# Interface changes in a minibinder against a Polyangium STAS/SEC14 protein

The target was a STAS/SEC14 domain-containing protein from Polyangium. Its site comprised a strand near the N-terminus, a neighboring helical surface and the surrounding loops.

Target sequence: MTLGDGVATCRVWRRPDVSRDVGAAYAREMVGMFQRVAREPALRVRGAVMDLREATLSWGPVTQAALGEMFTTLEAASRRIAVVAADNALQMMSISSLLKAHAPKFGRVFGSPDDAFRWAGMNRHAFG

Starting 66-residue minibinder: DSDDLLTLTLYDIEEKDGKLYFHFKMIIEKKSGEIIIYEPIVYKRNGKWYMYIPEIDKEIRLADVN

The predicted pose of the binder on its target:
């Protein structure tokens, strides 16, 4: 099956109907899932967008490590990684630090999902 | 390959019997103008990840990540 080049997008939101521990477990599973989708050769995804505007602003060490692993994996596969952050300086700095550490070449933070999607979906032709 | 545009959007996380199922909208915009829409489901089974595309009745085992 041949699919076109594209962008995988994930919007993360709080689940107030579940406990904090269950929500963190969901987040870790979602991160593990998303890196597999965004890297899957059969899908030919060239960029990934992770929208964290409705996510919790602080993460435990395990969730933060899972995000770092995902960023490292996608960076190694030369996938663009666009993270949309809320208008919140603490969240912006946290995300920027993770991207600088794990995906300095292909990772960027945005305040707008449209800008993130446009950047992550830029055609390979533009870069040669 | 560069003419088709694929968008995969996660729109729901379903929990059933302690397992998570991730529901995507997949939109393929062919250069011809044709639009193909699938709603794949991604899940883990026995430590491996799968994507099932109901519209064509296909399950793809997703590549492992190192």
């Amino acid at each position: 099956m041949t699919l076109g080049d594209g962008v995988a997008t994930c919007r993360v939101w709080r689940r107030p109907d579940v406990s904090r521990d269950v929500g963190a477990a969901y987040a870790r599973e979602m991160v593990g899932m998303f890196q597999r989708v965004a890297r899957e050769p059969a899908l030919r995804v060239r960029g990934a967008v992770m929208d964290l505007r409705e996510a919790t602003l602080s993460w435990g060490p395990v969730t933060q490590a899972a995000l770092g692993e995902m960023f490292t994996t996608l960076e190694a596969a030369s996938r663009r990684i666009a993270v949309v952050a809320a208008d919140n300086a603490l969240q912006m700095m946290s995300i920027s630090s993770l991207l600088k550490a794990h995906a300095p070449k292909f990772g960027r933070v945005f305040g707008s999902p449209d800008d993130a999607f446009r950047w992550a979906g830029m055609n390979r032709h533009a870069f040669g | 390959d560069s003419d088709d545009l694929l968008t995969l959007t996660l729109y729901d996380i379903e929990e059933k019997d302690g397992k998570l199922y991730f529901h995507f909208k997949m939109i393929i915009e062919k250069k011809s103008g044709e639009i193909i829409i699938y709603e794949p489901i991604v899940y883990k089974r026995n430590g491996k990840w799968y994507m099932y595309i109901p519209e064509i009745d296909k399950e793809i085992r997703l590549a492992d990540v190192n």

All structures and outcomes were computed, and none was confirmed by experiment. Each variant was made from the best design so far, called the template. Changes always refer to binder residues.

## 1. Asp4 and Phe22

Glutamate replaced loop residue Asp4, whose backbone bonded to target Asp5, and methionine replaced Phe22, which lay against target Glu29, Met30 and Met33. In the computational screen, the pair was predicted to weaken binding greatly. No reliable pose emerged, leaving the cause unresolved.

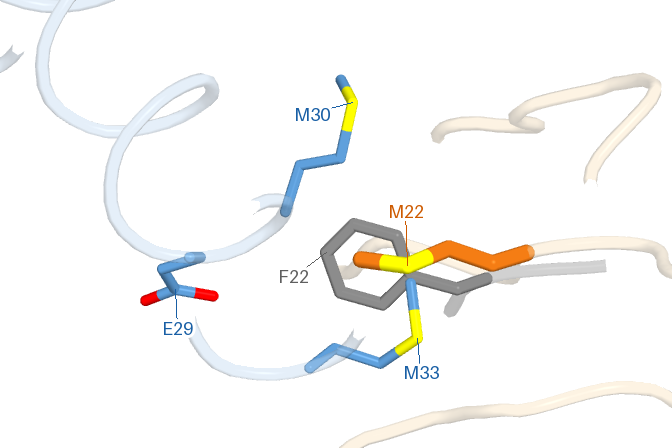
Methionine (new, orange) in place of Phe22 (old, gray), with target Glu29, Met30 and Met33 in blue. Dashes in these pictures mark polar contacts in a single prediction; the text goes by what most predictions agree on, which may be fewer bonds.

## 2. Thr9

The first strand received lysine in place of Thr9, which grazed the target's own Thr9. Predicted affinity was higher than the template's, and the change was kept. Lysine made similarly slight contact, while binder Glu15 switched from packing against target Tyr26 to hydrogen bonding with it. These contacts did not clearly explain the gain.

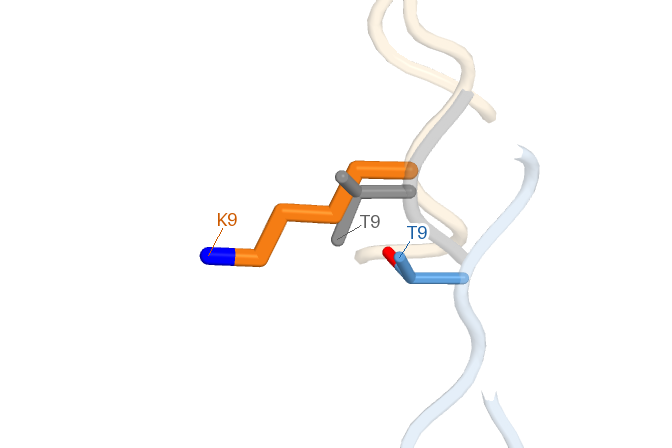
Lysine in place of binder Thr9, beside target Thr9.

## 3. Val42 and Leu62

Histidine replaced both Val42, which contacted target Met33 and Val37 from the fourth strand, and loop residue Leu62, which rested on target Glu40. In silico, affinity fell sharply. The binder could not be placed confidently, perhaps because polar rings suited one or both packing sites poorly.

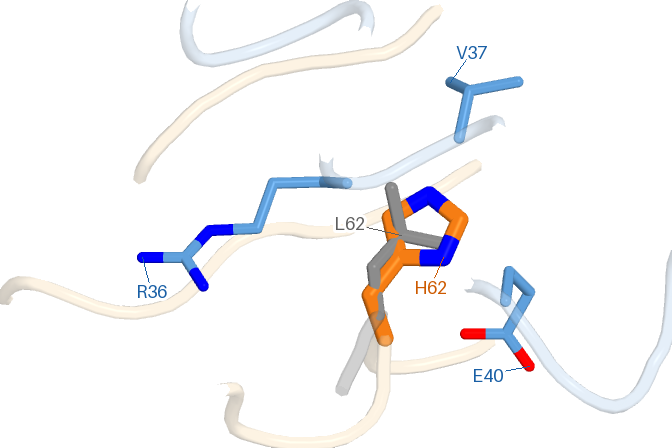
Histidine in place of Leu62, near target Arg36, Val37 and Glu40.

## 4. Asp3, Leu10 and Ile13

Here valine, asparagine and tryptophan were examined in place of Asp3, Leu10 and Ile13. Asp3 lacked steady contact, Leu10 packed against target Cys10 and Met33, and Ile13 grazed target Met30. Predicted binding was essentially unaffected, and the template stayed.

Asn10 kept the backbone bond to target Thr9 but lost Met33, while Trp13 reached target Arg15 and Tyr26. Gains and losses may have cancelled.

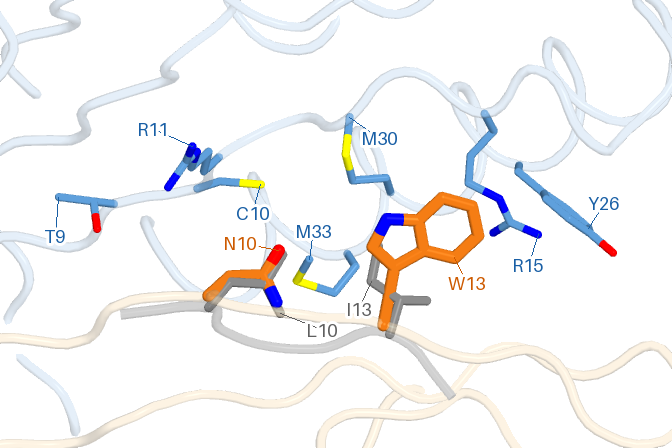
Asparagine and tryptophan in place of Leu10 and Ile13, near target Cys10, Arg15, Tyr26 and Met33.

## 5. Leu5, Leu6 and Glu15

Phenylalanine, isoleucine and valine replaced first-strand residues Leu5, Leu6 and Glu15. On the target, Leu5 had grazed Asp5, Leu6 had contacted Val7 and Leu43, and Glu15 had bonded to Tyr26. Per the model, binding moved upward, and all three changes were carried forward.

Phe5 packed against target Asp5, Val7 and Phe117, Ile6 added a backbone bond to target Asp5, and Val15 lay against target Tyr26. Better strand pairing and nonpolar coverage may have helped, although no change was isolated.

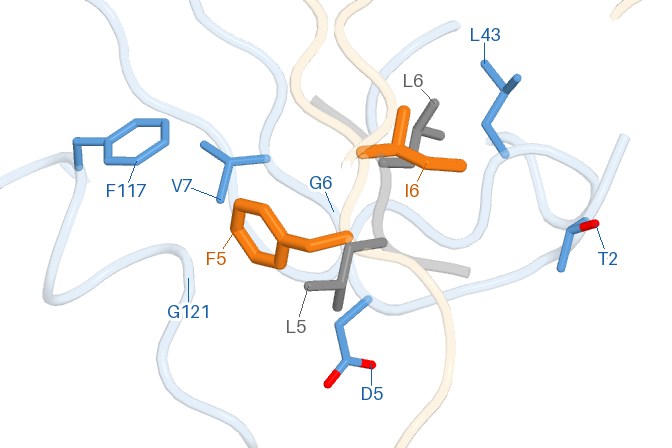
Phenylalanine and isoleucine in place of Leu5 and Leu6, near target Asp5, Val7, Leu43 and Phe117.

## 6. Lys30 and Val42

Serine replaced Lys30, which had no steady target contact, and leucine replaced Val42, which touched target Met33 and Val37. The screen predicted much weaker binding. No dependable pose remained; the larger leucine may have fitted poorly against the helix.

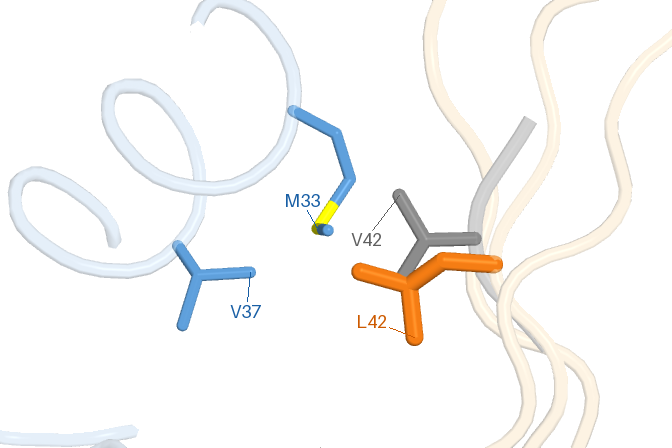
Leucine in place of Val42, near target Met33 and Val37.

## 7. Thr7 and Lys9

This variant had isoleucine in place of Thr7, which contacted target Phe117, and threonine in place of Lys9, which grazed target Thr9. Computed affinity was far lower than the template's. Ile7 still met target Phe117 and the new threonine hydrogen bonded to target Thr9, so the contacts did not explain the loss.

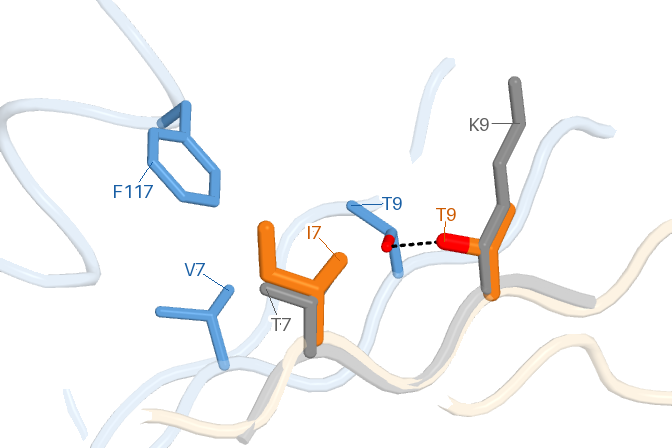
Isoleucine and threonine in place of Thr7 and Lys9, near target Val7, Thr9 and Phe117.

## 8. Lys44 and Trp49

Tyrosine replaced both Lys44, which formed a salt bridge with target Glu29, and fifth-strand Trp49, which covered target Glu29, Met33 and Arg36. In silico, affinity dropped steeply. Tyr49 retained much of the packing and bonded to target Glu29, but Tyr44 made no steady contact. The lost charge pair, the smaller ring or both were plausibly responsible.

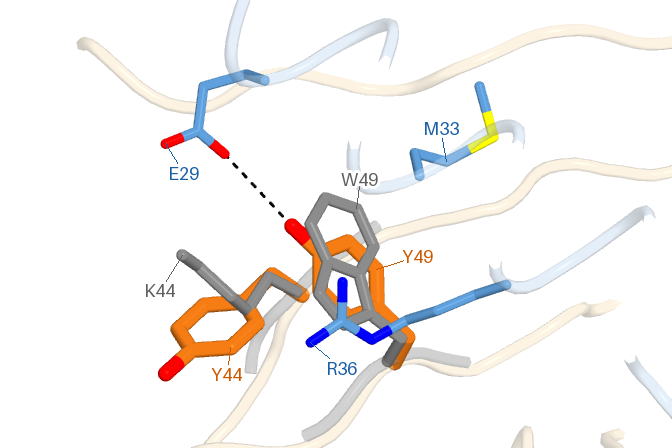
Tyrosines in place of Lys44 and Trp49, near target Glu29, Met33 and Arg36.

## 9. Asp57

Here glutamate was examined in place of Asp57, a sixth-strand residue without steady target contact. Modelled binding was about the same, and the change was not kept. Glutamate preserved the charge and also stayed off the target, which probably explained the tolerance.

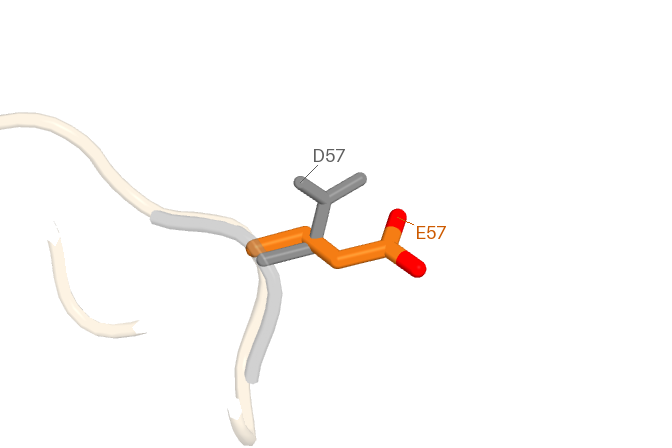
Glutamate in place of Asp57, with no target residue close enough to draw.

## 10. Lys9, Phe22 and Met26

Serine, tryptophan and leucine replaced Lys9, Phe22 and Met26. Phe22 had covered target Glu29, Met30 and Met33, while Lys9 and Met26 had grazed target Thr9 and Leu43, respectively. Per the model, binding moved far downward. Trp22 kept the same partners, but binder Phe5 lost target Val7 and Phe117, suggesting disturbed packing along the first strand.

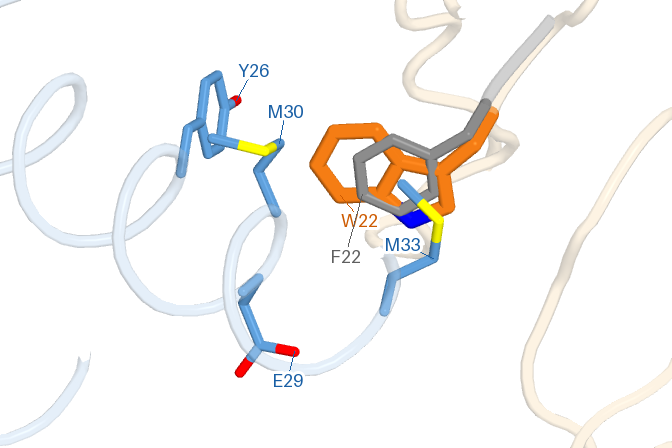
Tryptophan in place of Phe22, near target Tyr26, Glu29, Met30 and Met33.

## 11. Asp1, Leu10 and Met26

Histidine, valine and phenylalanine replaced Asp1, Leu10 and Met26. Leu10 had bonded to target Thr9 and packed against Cys10, Met30 and Met33; Asp1 and Met26 had brushed target His125 and Leu43, respectively. The combination was predicted to weaken binding greatly.

The pose shifted. Phe26 gained broad packing, including target Leu3, Leu43 and Val45, but backbone bonds to target Asp5 and Val7 disappeared and Val10 made only slight contact. The new packing apparently could not offset the disrupted strand pairing.

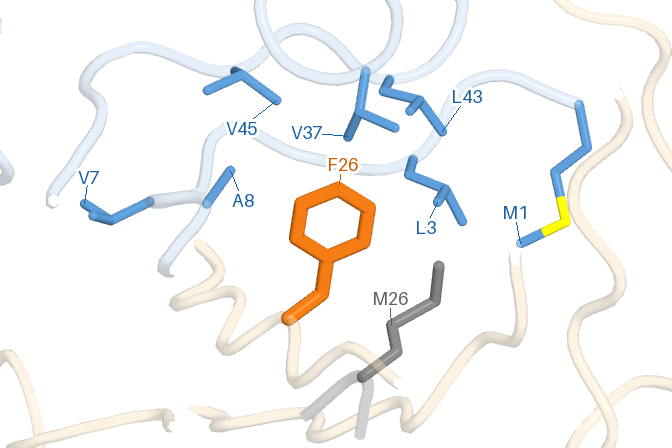
Phenylalanine in place of Met26, near target Leu3, Val7, Ala8, Leu43 and Val45.

## 12. Asp1 and Phe5

Serine replaced Asp1, which brushed target His125, and isoleucine replaced Phe5, which contacted target Asp5, Val7 and Phe117. Predicted affinity was higher, and this variant became the template.

Ile5 made only light contact, but the Ser1 backbone bonded to target Arg44. Binder Ile6 exchanged its backbone bonds for packing against target Leu43, and binder Thr7 bonded to the target backbone at Asp5 and Gly6. This rearranged network may have suited the target's loops better.

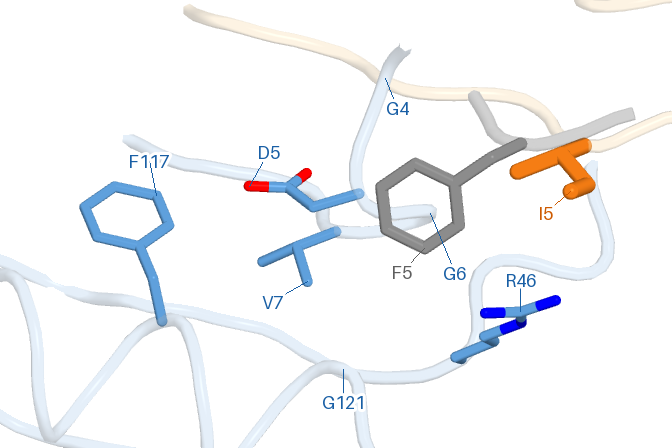
Isoleucine in place of Phe5, near target Gly4, Asp5, Gly6, Val7, Arg46 and Phe117.

## 13. Phe22 and Lys44

Leucine replaced Phe22, which covered target Glu29, Met30 and Met33, and tyrosine replaced Lys44, the charge partner of target Glu29. In silico, affinity was much reduced. No trustworthy pose was found, possibly because aromatic packing and the salt bridge were removed together.

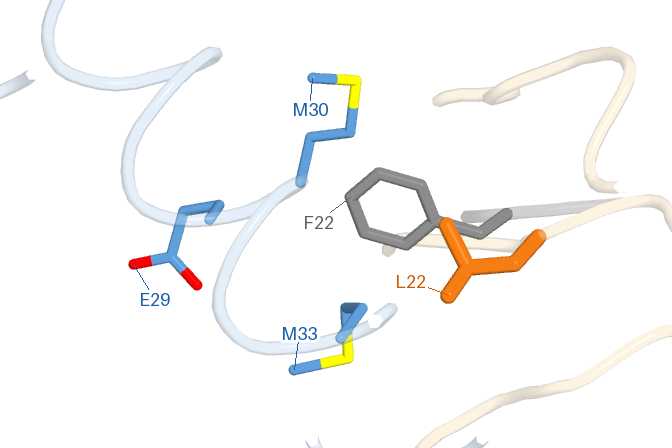
Leucine in place of Phe22, near target Glu29, Met30 and Met33.

## 14. Leu62

Here arginine was examined in place of Leu62, which rested against target Glu40. Predicted binding was greatly diminished, and the complex could not be modelled confidently. Although arginine could in principle pair with glutamate, this loop position seemed to need compact nonpolar packing.

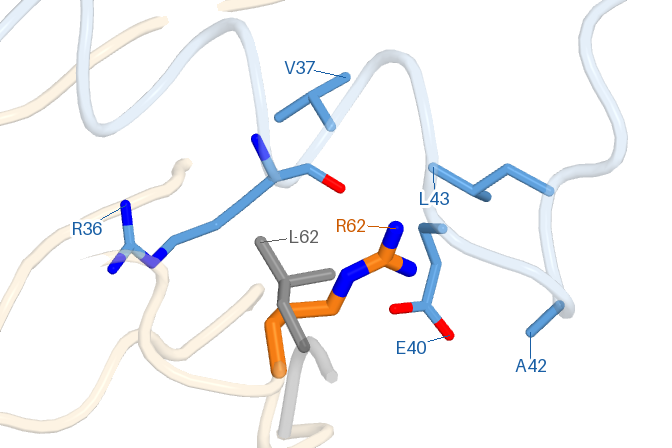
Arginine in place of Leu62, laid onto the earlier design's pose near target Arg36, Val37, Glu40 and Leu43.

## 15. Lys9 and Lys19

Threonine replaced Lys9, which grazed target Thr9, and glutamine replaced Lys19, which lacked steady contact. Per the model, binding moved downward. Neither position changed its contacts, although binder Trp49 lost target Glu29. The cause was unclear, but the result agreed with the earlier preference for Lys9.

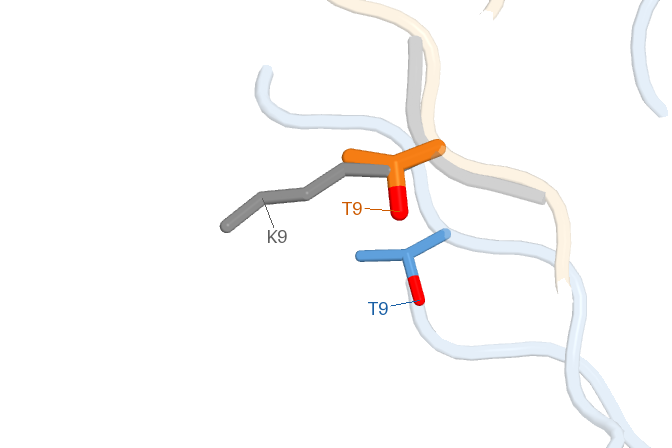
Threonine in place of Lys9, beside target Thr9.

## 16. Trp49

This variant had arginine in place of Trp49, which covered target Glu29, Met33 and Arg36. The screen predicted far weaker binding. Arg49 only brushed target Gly32, and the pose shifted. A flexible cation was probably a poor substitute for a broad ring, particularly near target Arg36.

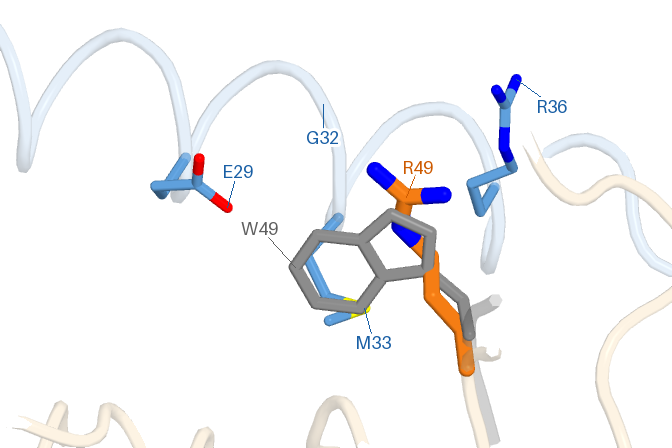
Arginine in place of Trp49, near target Glu29, Gly32, Met33 and Arg36.

## 17. Lys9, Leu10 and Val42

Glutamine, valine and threonine replaced Lys9, Leu10 and Val42. On the target, Lys9 had grazed Thr9, Leu10 had packed against Cys10, Met30 and Met33, and Val42 against Met33 and Val37. Computed affinity was lower than the template's. Val10 kept its backbone bond but lost both methionines, and Thr42 made only slight contact, suggesting poorer coverage of the helix.

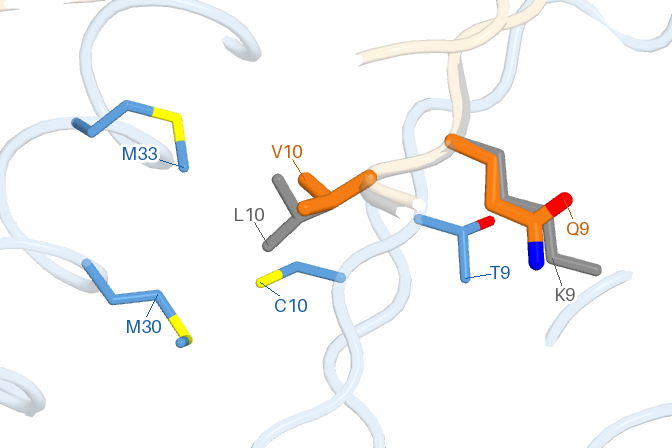
Glutamine and valine in place of Lys9 and Leu10, near target Thr9, Cys10, Met30 and Met33.

## 18. Phe22

The second strand received proline in place of Phe22, which lay against target Glu29, Met30 and Met33. In silico, affinity fell sharply. Pro22 reached only target Met33. Its small ring and missing backbone NH probably compromised both packing and strand structure.

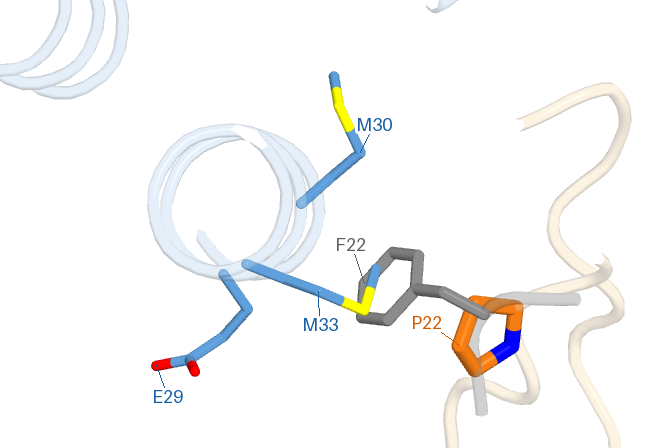
Proline in place of Phe22, near target Glu29, Met30 and Met33.

## Final design

Variant 12 was the best overall, with a confidently predicted interface and far better modelled binding than the start. It carried Ser1, Ile5, Ile6, Lys9 and Val15 as changes.

Final sequence: SSDDIITLKLYDIEVKDGKLYFHFKMIIEKKSGEIIIYEPIVYKRNGKWYMYIPEIDKEIRLADVN

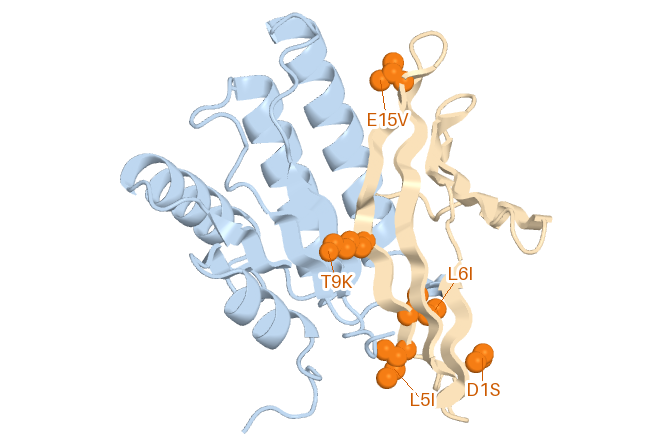
The final complex, with the target pale blue, the binder pale orange and side chains differing from the start as orange spheres.

## What the target wants from a binder

The predictions favored a first strand paired through Leu8 and Leu10 with target Val7 and Thr9, alongside hydrogen bonds from the binder's N-terminal region to target Asp5, Gly6 and Arg44. Lys9 was preferred despite minimal contact. Ser1, Ile5, Ile6 and Val15 were supported only in combinations.

Over the target helix, the predictions favored a nonpolar surface around Met30, Met33 and Val37, supplied by the binder's aromatic Phe22, Phe24 (never varied) and Trp49 and aliphatic Leu10 and Val42. At its edges, cationic Lys44 paired with target Glu29, and nonpolar Leu62 packed against target Glu40.

The clearest changes to avoid were proline at binder position 22 and arginine at 49 or 62. Combined changes also argued, less directly, against other replacements of Phe22, Val42 or Lys44, against valine at 10, and against adding bulk at the expense of strand pairing.